# Tuning a helical minibinder against ribosomal protein uL6

The target, large ribosomal subunit protein uL6 from Ruegeria pomeroyi: MSRIGKKPVELPSGVSAAVSGQTIEVKGPKGARSFTATDDVTITVDGNVVSITPRGMSKRARQQWGMSRTMVANLVAGVTEGFKKELEITGVGYRANAQGNTLKLNLGYSHDVDFTVPAGVTVSTPKQTEIVVEGIDQQQVGEVAAKIREWRSPEPYKGKGIRYKGEFIFRKDGKKK

The starting 63-residue minibinder: DYDEYWRMSAEMQRLHEKMKRGEEVDEEPLEKLLEEFYEKFLEPFFERYFEEEEEEERRRRRQ

Structure prediction before any mutation:
């Protein structure tokens, strides 16, 4: 039984939705995204409320009911505030600079790293040691952040590298008292 | 954790694509995934957002 599928999705201020066939387009302050449901559900918009109901009583309809509701809710969240992931750089001389669709990283390699930011994601550097990845597609934001972190994952002893903000890093202490 | 957030979103998309192709998906794992994702990430967003709107509305009405 999908408890999630029964709950309507309430649209925040500044967010609108329009349904055309099996596709719902959601527009908000951060942009617009769409979701196309299978024929197993019906999507309706009534005022500020998006409702998803199953077409029939089949197992597939129940599964798509819960799936479609969650996907729509995720779209609404994305176009409202967006998704962001913050990264921190630790290490002497390590720094980042975002310009347009390029993130330049100085990470102690013999050459600078140029990371090309894909469409739909914004990367910014509020400080040389901070990287912010933002977008309306949660999965894409996460993938971009992970790719950036991979260039210099945190080392175990001094924690140098690129980490997610708030990430716990096991520090190895080789000395005994 | 960021890994949990990304992992669950990717799994939801993968399962959705399977269902679009007409493939079967186990009901219990799917329902657990959807409930957990919604409760951990989406429900807090909507509750926080609408709570902030209600606070601003009350403040305006009291002035």
């Amino acid at each position: 039984m999908s408890r999630i599928g029964k709950k309507p999705v309430e649209l925040p201020s500044g967010v609108s939705a329009a349904v055309s066939g099996q596709t719902i387009e959601v527009k908000g302050p951060k942009g617009a995204r769409s979701f196309t449901a299978t024929d197993d559900v019906t999507i309706t918009v009534d005022g500020n409320v998006v409702s998803i109901t199953p077409r029939g009583m089949s197992k597939r309809a129940r599964q798509q009911w819960g799936m479609s509701r969650t996907m729509v809710a995720n779209l609404v969240a994305g176009v409202t505030e967006g998704f962001k992931k913050e990264l921190e750089i630790t290490g002497v001389g390590y720094r980042a600079n975002a310009q347009g669709n390029t993130l330049k990283l100085n990470l102690g390699y013999s050459h600078d790293v140029d990371f090309t930011v894909p469409a739909g994601v914004t990367v910014s550097t509020p400080k040389q040691t901070e990287i912010v990845v933002e977008g309306i597609d949660q999965q894409q934001v996460g993938e971009v952040a992970a790719k950036i972190r991979e260039w210099r994952s945190p080392e175990p002893y001094k924690g140098k590298g690129i980490r997610y903000k708030g990430e716990f890093i096991f520090r190895k202490d080789g000395k005994k008292k | 954790d960021y890994d949990e957030y990304w992992r669950m979103s990717a799994e939801m998309q993968r399962l959705h694509e399977k269902m679009k192709r007409g493939e079967e998906v186990d009901e219990e794992p799917l329902e657990k995934l959807l409930e957990e994702f919604y409760e951990k990430f989406l429900e807090p967003f909507f509750e926080r957002y609408f709570e902030e709107e209600e606070e601003e509305e009350r403040r305006r009405r009291r002035q």

The binder laid two helices along the target helix spanning Lys59 to Glu81. Binder helix 1 also reached the target's Phe83 and Gln138, while helix 2 ran past its Ile4 and Pro12. All structures and binding changes here came from a computational model, and none was measured.

Each trial mutated the parent sequence, meaning the best design so far. Mutated positions are the binder's, and the residues they touch are the target's.

## The tip of helix 1 and the face of helix 2

Trial 1 was Tyr2→Gln, replacing a ring that lay against target Lys85 and Tyr164. I'd call it neutral for predicted binding, and the parent stayed. Gln2 only grazed Lys84, Lys85 and Glu86, so the tyrosine had probably contributed little.

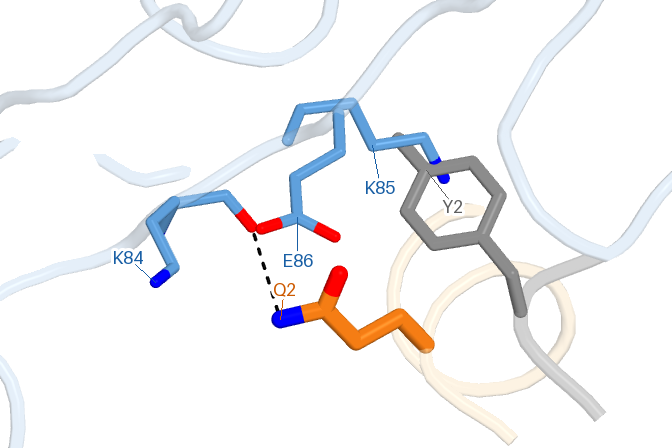
Tyr2→Gln near target Lys84, Lys85 and Glu86, with the old binder laid onto the new pose (old side chain gray, new orange, target blue). Throughout, dashed lines are the polar contacts of just the one model drawn; a bond that most other predictions lack is treated as absent in the text.

Trial 2 was Tyr38→His/Phe50→Tyr. Tyr38 had touched target Ile4 and hydrogen-bonded to Arg69, while Phe50 covered Glu10, Leu11 and Pro12. With both mutations in, predicted affinity was essentially unchanged, and neither was kept. His38 hydrogen-bonded to Thr70 instead, and Tyr50 retained only Glu10, so gains and losses may have cancelled.

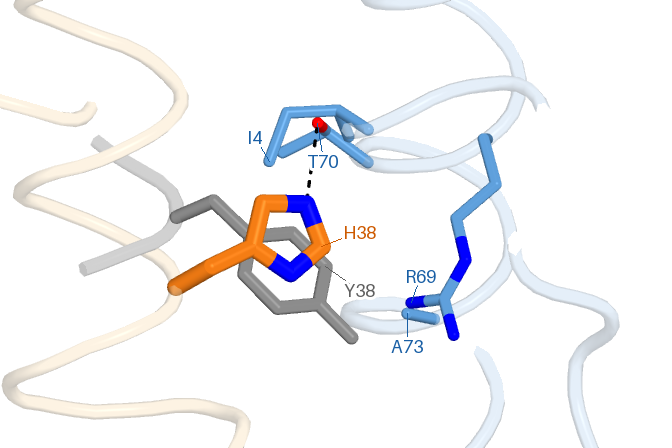
Tyr38→His beside target Ile4, Arg69 and Thr70.

Trial 3 was Leu34→Phe/Tyr49→Val/Phe50→Tyr. Leu34 had rested on target Gly66, Met67 and Thr70, and Tyr49 on Pro12 and Thr80, with a hydrogen bond to the Ser13 backbone. Phe50 lay alongside. Computed affinity matched the parent, which stayed. Phe34 shifted toward Met71, Val49 kept Pro12, and Tyr50 hydrogen-bonded to Glu10. Position 34 apparently had room for a larger hydrophobe.

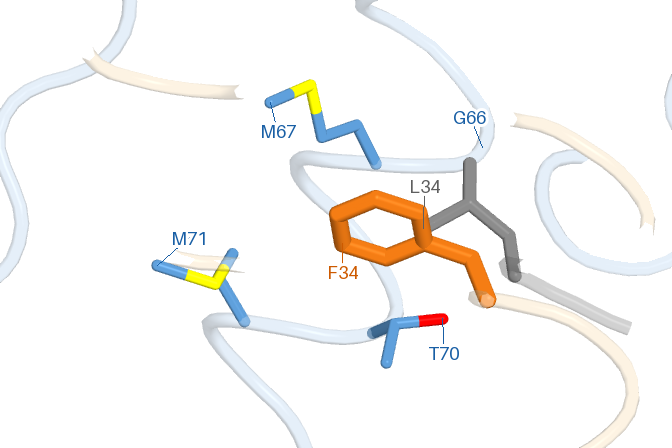
Leu34→Phe beside target Gly66, Met67, Thr70 and Met71.

## Along the target's long helix

Trial 4 was Leu42→Tyr, where leucine had sat against target Ala73 and Asn74. The variant's predicted hold was weaker, and it was dropped. The model could not place the binder reliably, but my guess is that a bulky ring fitted poorly where the helices ran close together.

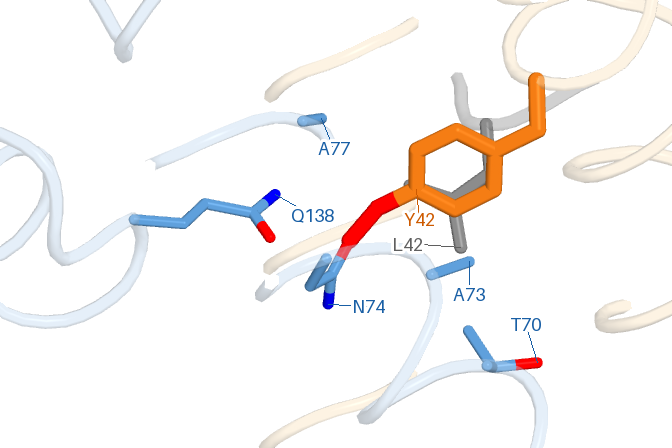
Leu42→Tyr near target Ala73, Asn74 and Ala77.

Trial 5 was His16→Tyr/Tyr49→Gln. His16 had nestled among target Phe35, Met67 and Met71, and Tyr49 spanned Pro12, Ser13 and Thr80. This pair was predicted to bind more tightly and became the parent. Tyr16 kept the histidine's partners, added Gln64 and hydrogen-bonded to the Thr36 backbone, while Gln49 retained just Pro12. Tyrosine's longer reach was a plausible benefit, though neither mutation was tested alone.

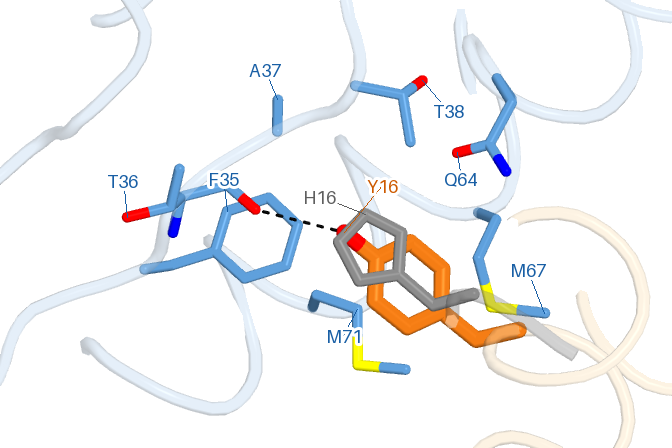
His16→Tyr among target Phe35, Thr36, Gln64, Met67 and Met71.

Trial 6 was Gln13→Leu/Phe45→Asp/Glu53→Met. Gln13 had brushed target Met71, Phe45 covered Pro12, Val76, Ala77, Thr80 and Glu81, and Glu53 touched Pro12 and hydrogen-bonded to the Ser13 backbone. I'd call this a heavy loser for predicted binding, and it was discarded. No dependable pose emerged. I suspect Asp45, which put a negative charge on a largely nonpolar patch beside Glu81, but the other mutations could have contributed.

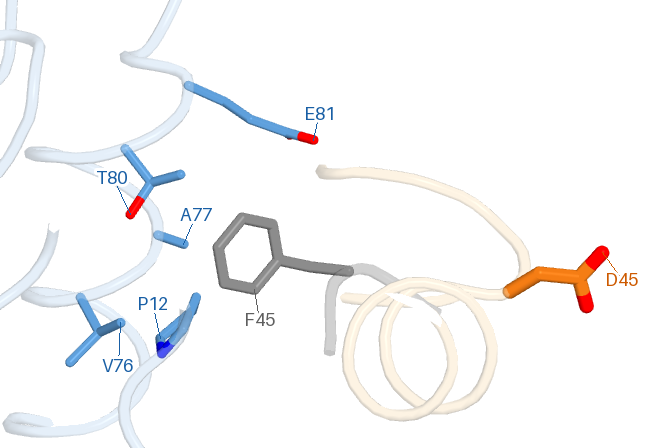
Phe45→Asp laid onto the earlier pose, near target Val76, Ala77, Thr80 and Glu81.

Trial 7 was Glu31→Gln/Gln49→Arg. Glu31 had skimmed the target's N-terminus, and Gln49 touched Pro12. With these in place, modelled affinity was unchanged, so the parent stayed. Gln31 found no lasting partner and Arg49 moved to Thr80, suggesting that both positions were permissive.

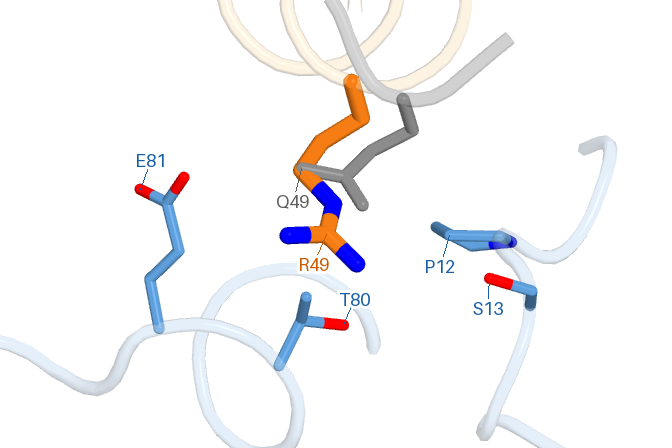
Gln49→Arg near target Pro12 and Thr80.

Trial 8 was Leu34→Val/Glu53→Leu. Leu34 had spanned target Gly66, Met67 and Thr70, and Glu53 met Pro12 and Ser13. Predicted affinity decreased, and the pair was dropped. Val34 reached only Met67, and Leu53 hardly met Ser13. Valine is shorter and less helix-friendly than leucine or phenylalanine, which may explain the loss, although it was not isolated.

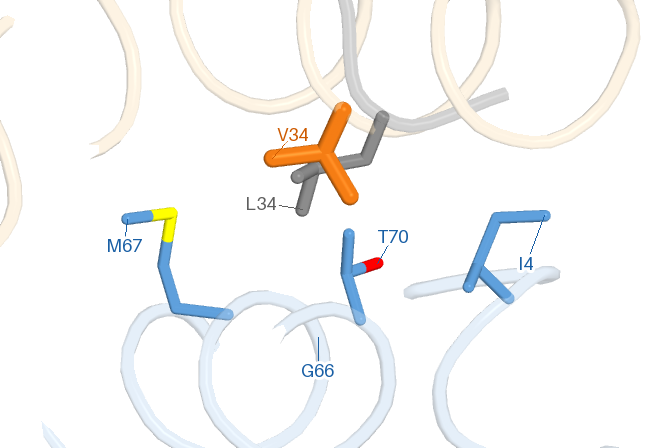
Leu34→Val near target Gly66, Met67 and Thr70.

Trial 9 was Tyr2→Val/Tyr16→Asn. Tyr2 had hydrogen-bonded to the target's Glu86 backbone, and Tyr16 filled the site around Phe35. The variant's computed hold was about the same, and the parent stayed. Val2 lost contact, while Asn16 touched Met67 and hydrogen-bonded to Gln64. New salt bridges from binder Glu35 and Glu39 to target Arg3 may have compensated. Either way, a ring at 16 looked dispensable.

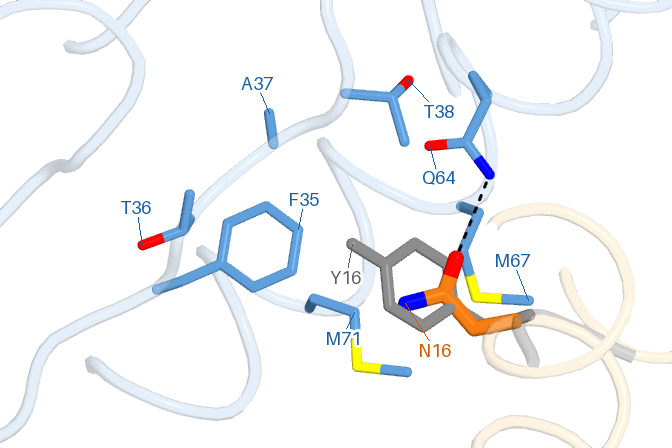
Tyr16→Asn near target Phe35, Gln64 and Met67.

## The target's N-terminal stretch and the Phe83 patch

Trial 10 was Glu53→Lys, at the contact with target Pro12 and the Ser13 backbone. Taken alone, it was predicted to bind about as tightly as the parent, and it was not kept. Lys53 scarcely reached Ser13. Tolerance of a charge reversal here pointed suspicion further toward the other mutations in trials 6 and 8.

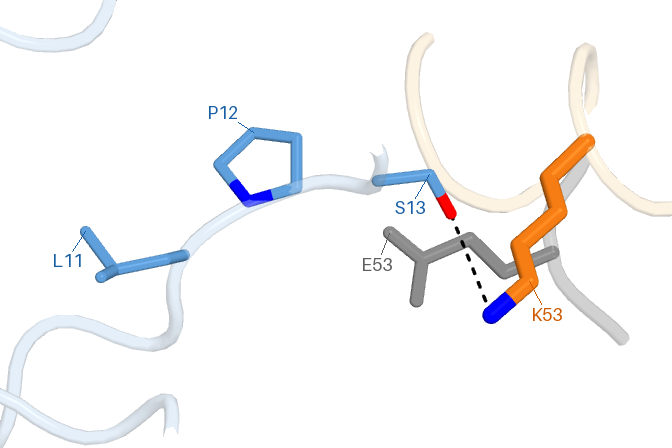
Glu53→Lys near target Pro12 and Ser13.

Trial 11 was Tyr38→Gln, replacing the ring that met target Ile4 and hydrogen-bonded to Arg69. I'd call it a winner for predicted binding, and it became the parent. Gln38 preserved both interactions and added Lys7. Binder Leu34 also reached Ile4, and binder Glu35 formed a salt bridge with Arg3. A slimmer side chain than tyrosine or histidine perhaps let the target's N-terminus settle closer.

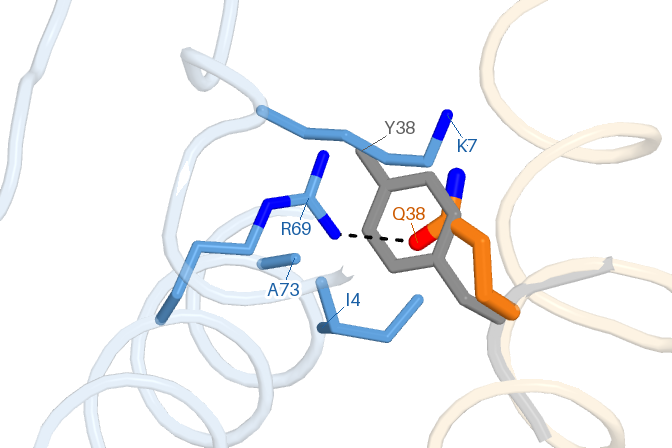
Tyr38→Gln among target Ile4, Lys7 and Arg69.

Trial 12 was Trp6→Val/Glu35→Leu. Trp6 had covered target Phe83, Lys85, Gln138, Val141 and Gly142, while Glu35 paired with Arg3 and touched Ile4. Once both were in, predicted affinity was lower, so they were dropped. Val6 made no consistent contact, and Leu35 kept only Ile4. Leaving the Phe83 patch without its large ring was a likely cost.

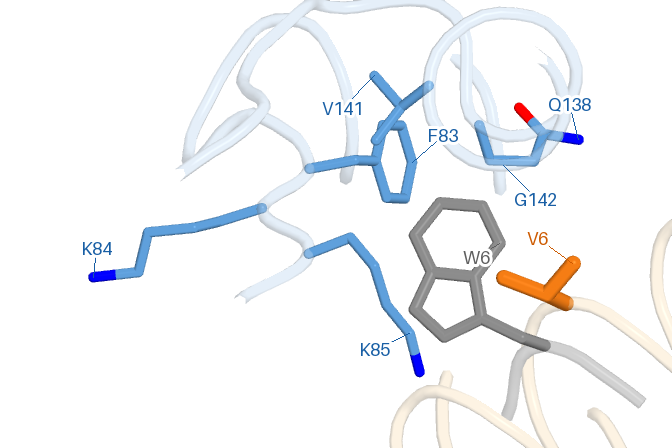
Trp6→Val near target Phe83, Lys85, Gln138, Val141 and Gly142.

Trial 13 was Tyr2→Phe/Trp6→Val/Met19→Val. Tyr2 had leaned on target Lys85, and Trp6 occupied the Phe83 patch. Met19 touched Gln63 and Met67, with a backbone hydrogen bond to Arg60. Computed affinity increased, making this the parent. Phe2 took over the tryptophan's whole patch, Val6 met Gln138 and Gln139, and Val19 added packing against Arg60 and Gln64. Valine at 6 thus seemed acceptable when another ring filled the vacancy, though no single mutation could be credited.

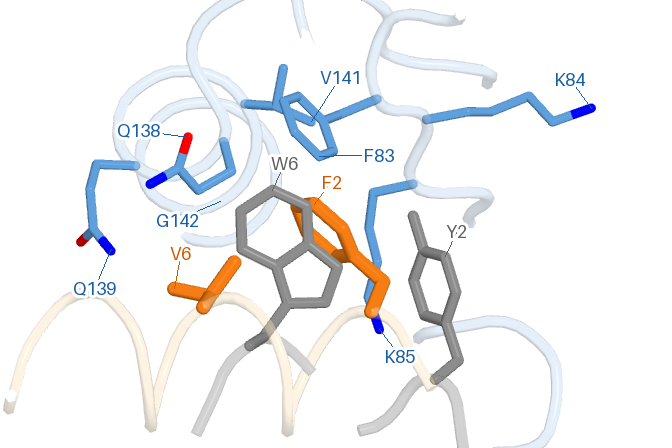
Tyr2→Phe/Trp6→Val around target Phe83, Lys85, Gln138, Gln139 and Val141.

## The polar rim

Trial 14 was Ser9→Met/Glu24→Asp/Glu35→Leu. Ser9 had hydrogen-bonded to target Gln138 and Gln139, while Glu24 and Glu35 formed salt bridges with Lys59 and Arg3, respectively. The variant's modelled hold was unchanged, and the parent stayed. Met9 lay against Asn74 and Gln138, Asp24 kept its bridge, and Leu35 touched Arg3 and Ile4. Packing may have replaced the lost polar interactions, which also made Leu35 a less likely culprit in trial 12.

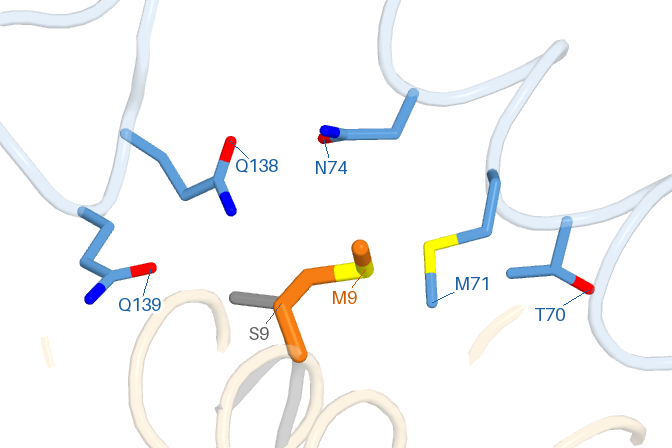
Ser9→Met near target Asn74, Gln138 and Gln139.

Trial 15 was Glu27→Asp, where glutamate had touched target Lys59 and Gln63 and paired with Arg62. On its own, it was expected to bind as tightly as the parent, and it was not kept. Asp27 preserved the salt bridge and hydrogen-bonded to Gln63, so either acid seemed long enough.

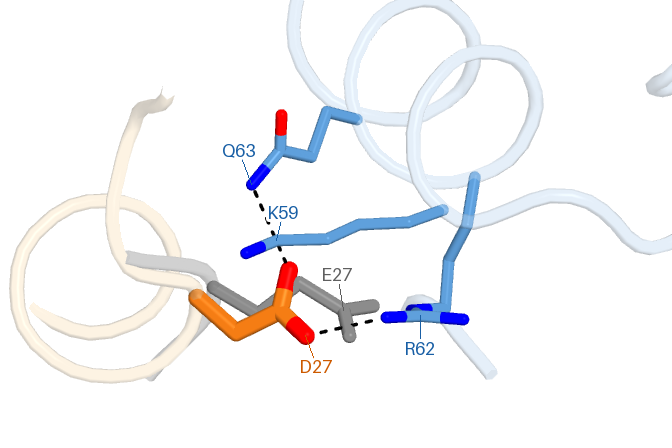
Glu27→Asp beside target Lys59, Arg62 and Gln63.

Trial 16 was Glu27→Asp/Pro29→Ala, changing the same partner of target Arg62 along with a proline that had no stable contact. I'd call it neutral for predicted binding, and the parent stayed. Asp27 behaved as before, and Ala29 remained off the interface, probably explaining its lack of effect.

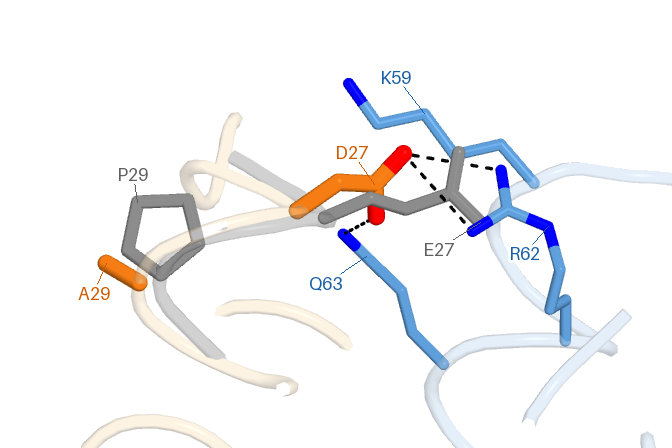
Glu27→Asp/Pro29→Ala, shown with target Lys59, Arg62 and Gln63.

## What this target wants from a binder

The best design came from trial 13 and carried Tyr2→Phe/Trp6→Val/His16→Tyr/Met19→Val/Tyr38→Gln/Tyr49→Gln. It was predicted to bind far better than the start, with a confidently modelled interface.

Its sequence: DFDEYVRMSAEMQRLYEKVKRGEEVDEEPLEKLLEEFQEKFLEPFFERQFEEEEEEERRRRRQ

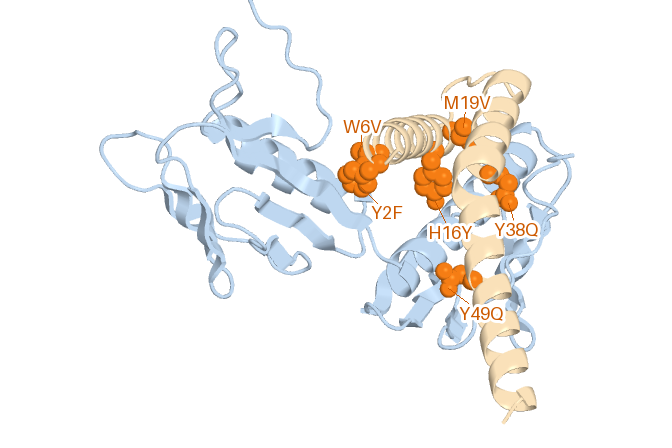
The final complex, with the target pale blue, the binder pale orange and side chains differing from the start as orange spheres.

The predictions favored a hydrophobic stripe along the target's long helix: leucine or phenylalanine at binder position 34, leucine at 42 and phenylalanine at 45. They also favored an aromatic ring on the target's Phe83 patch, supplied from position 2 or 6. The clearest single preference was glutamine at 38, facing target Ile4 and Arg69.

Tyrosine at 16 and valine at 19 suited the surface around target Met67, though neither was shown to be necessary. Either acid served at binder positions 24 and 27, opposite target Lys59 and Arg62, and positions 49 and 53 tolerated varied chemistry.

The predictions argued against tyrosine at 42 and, less directly, against valine at 34, aspartate at 45, or removing the ring from the Phe83 patch without supplying another.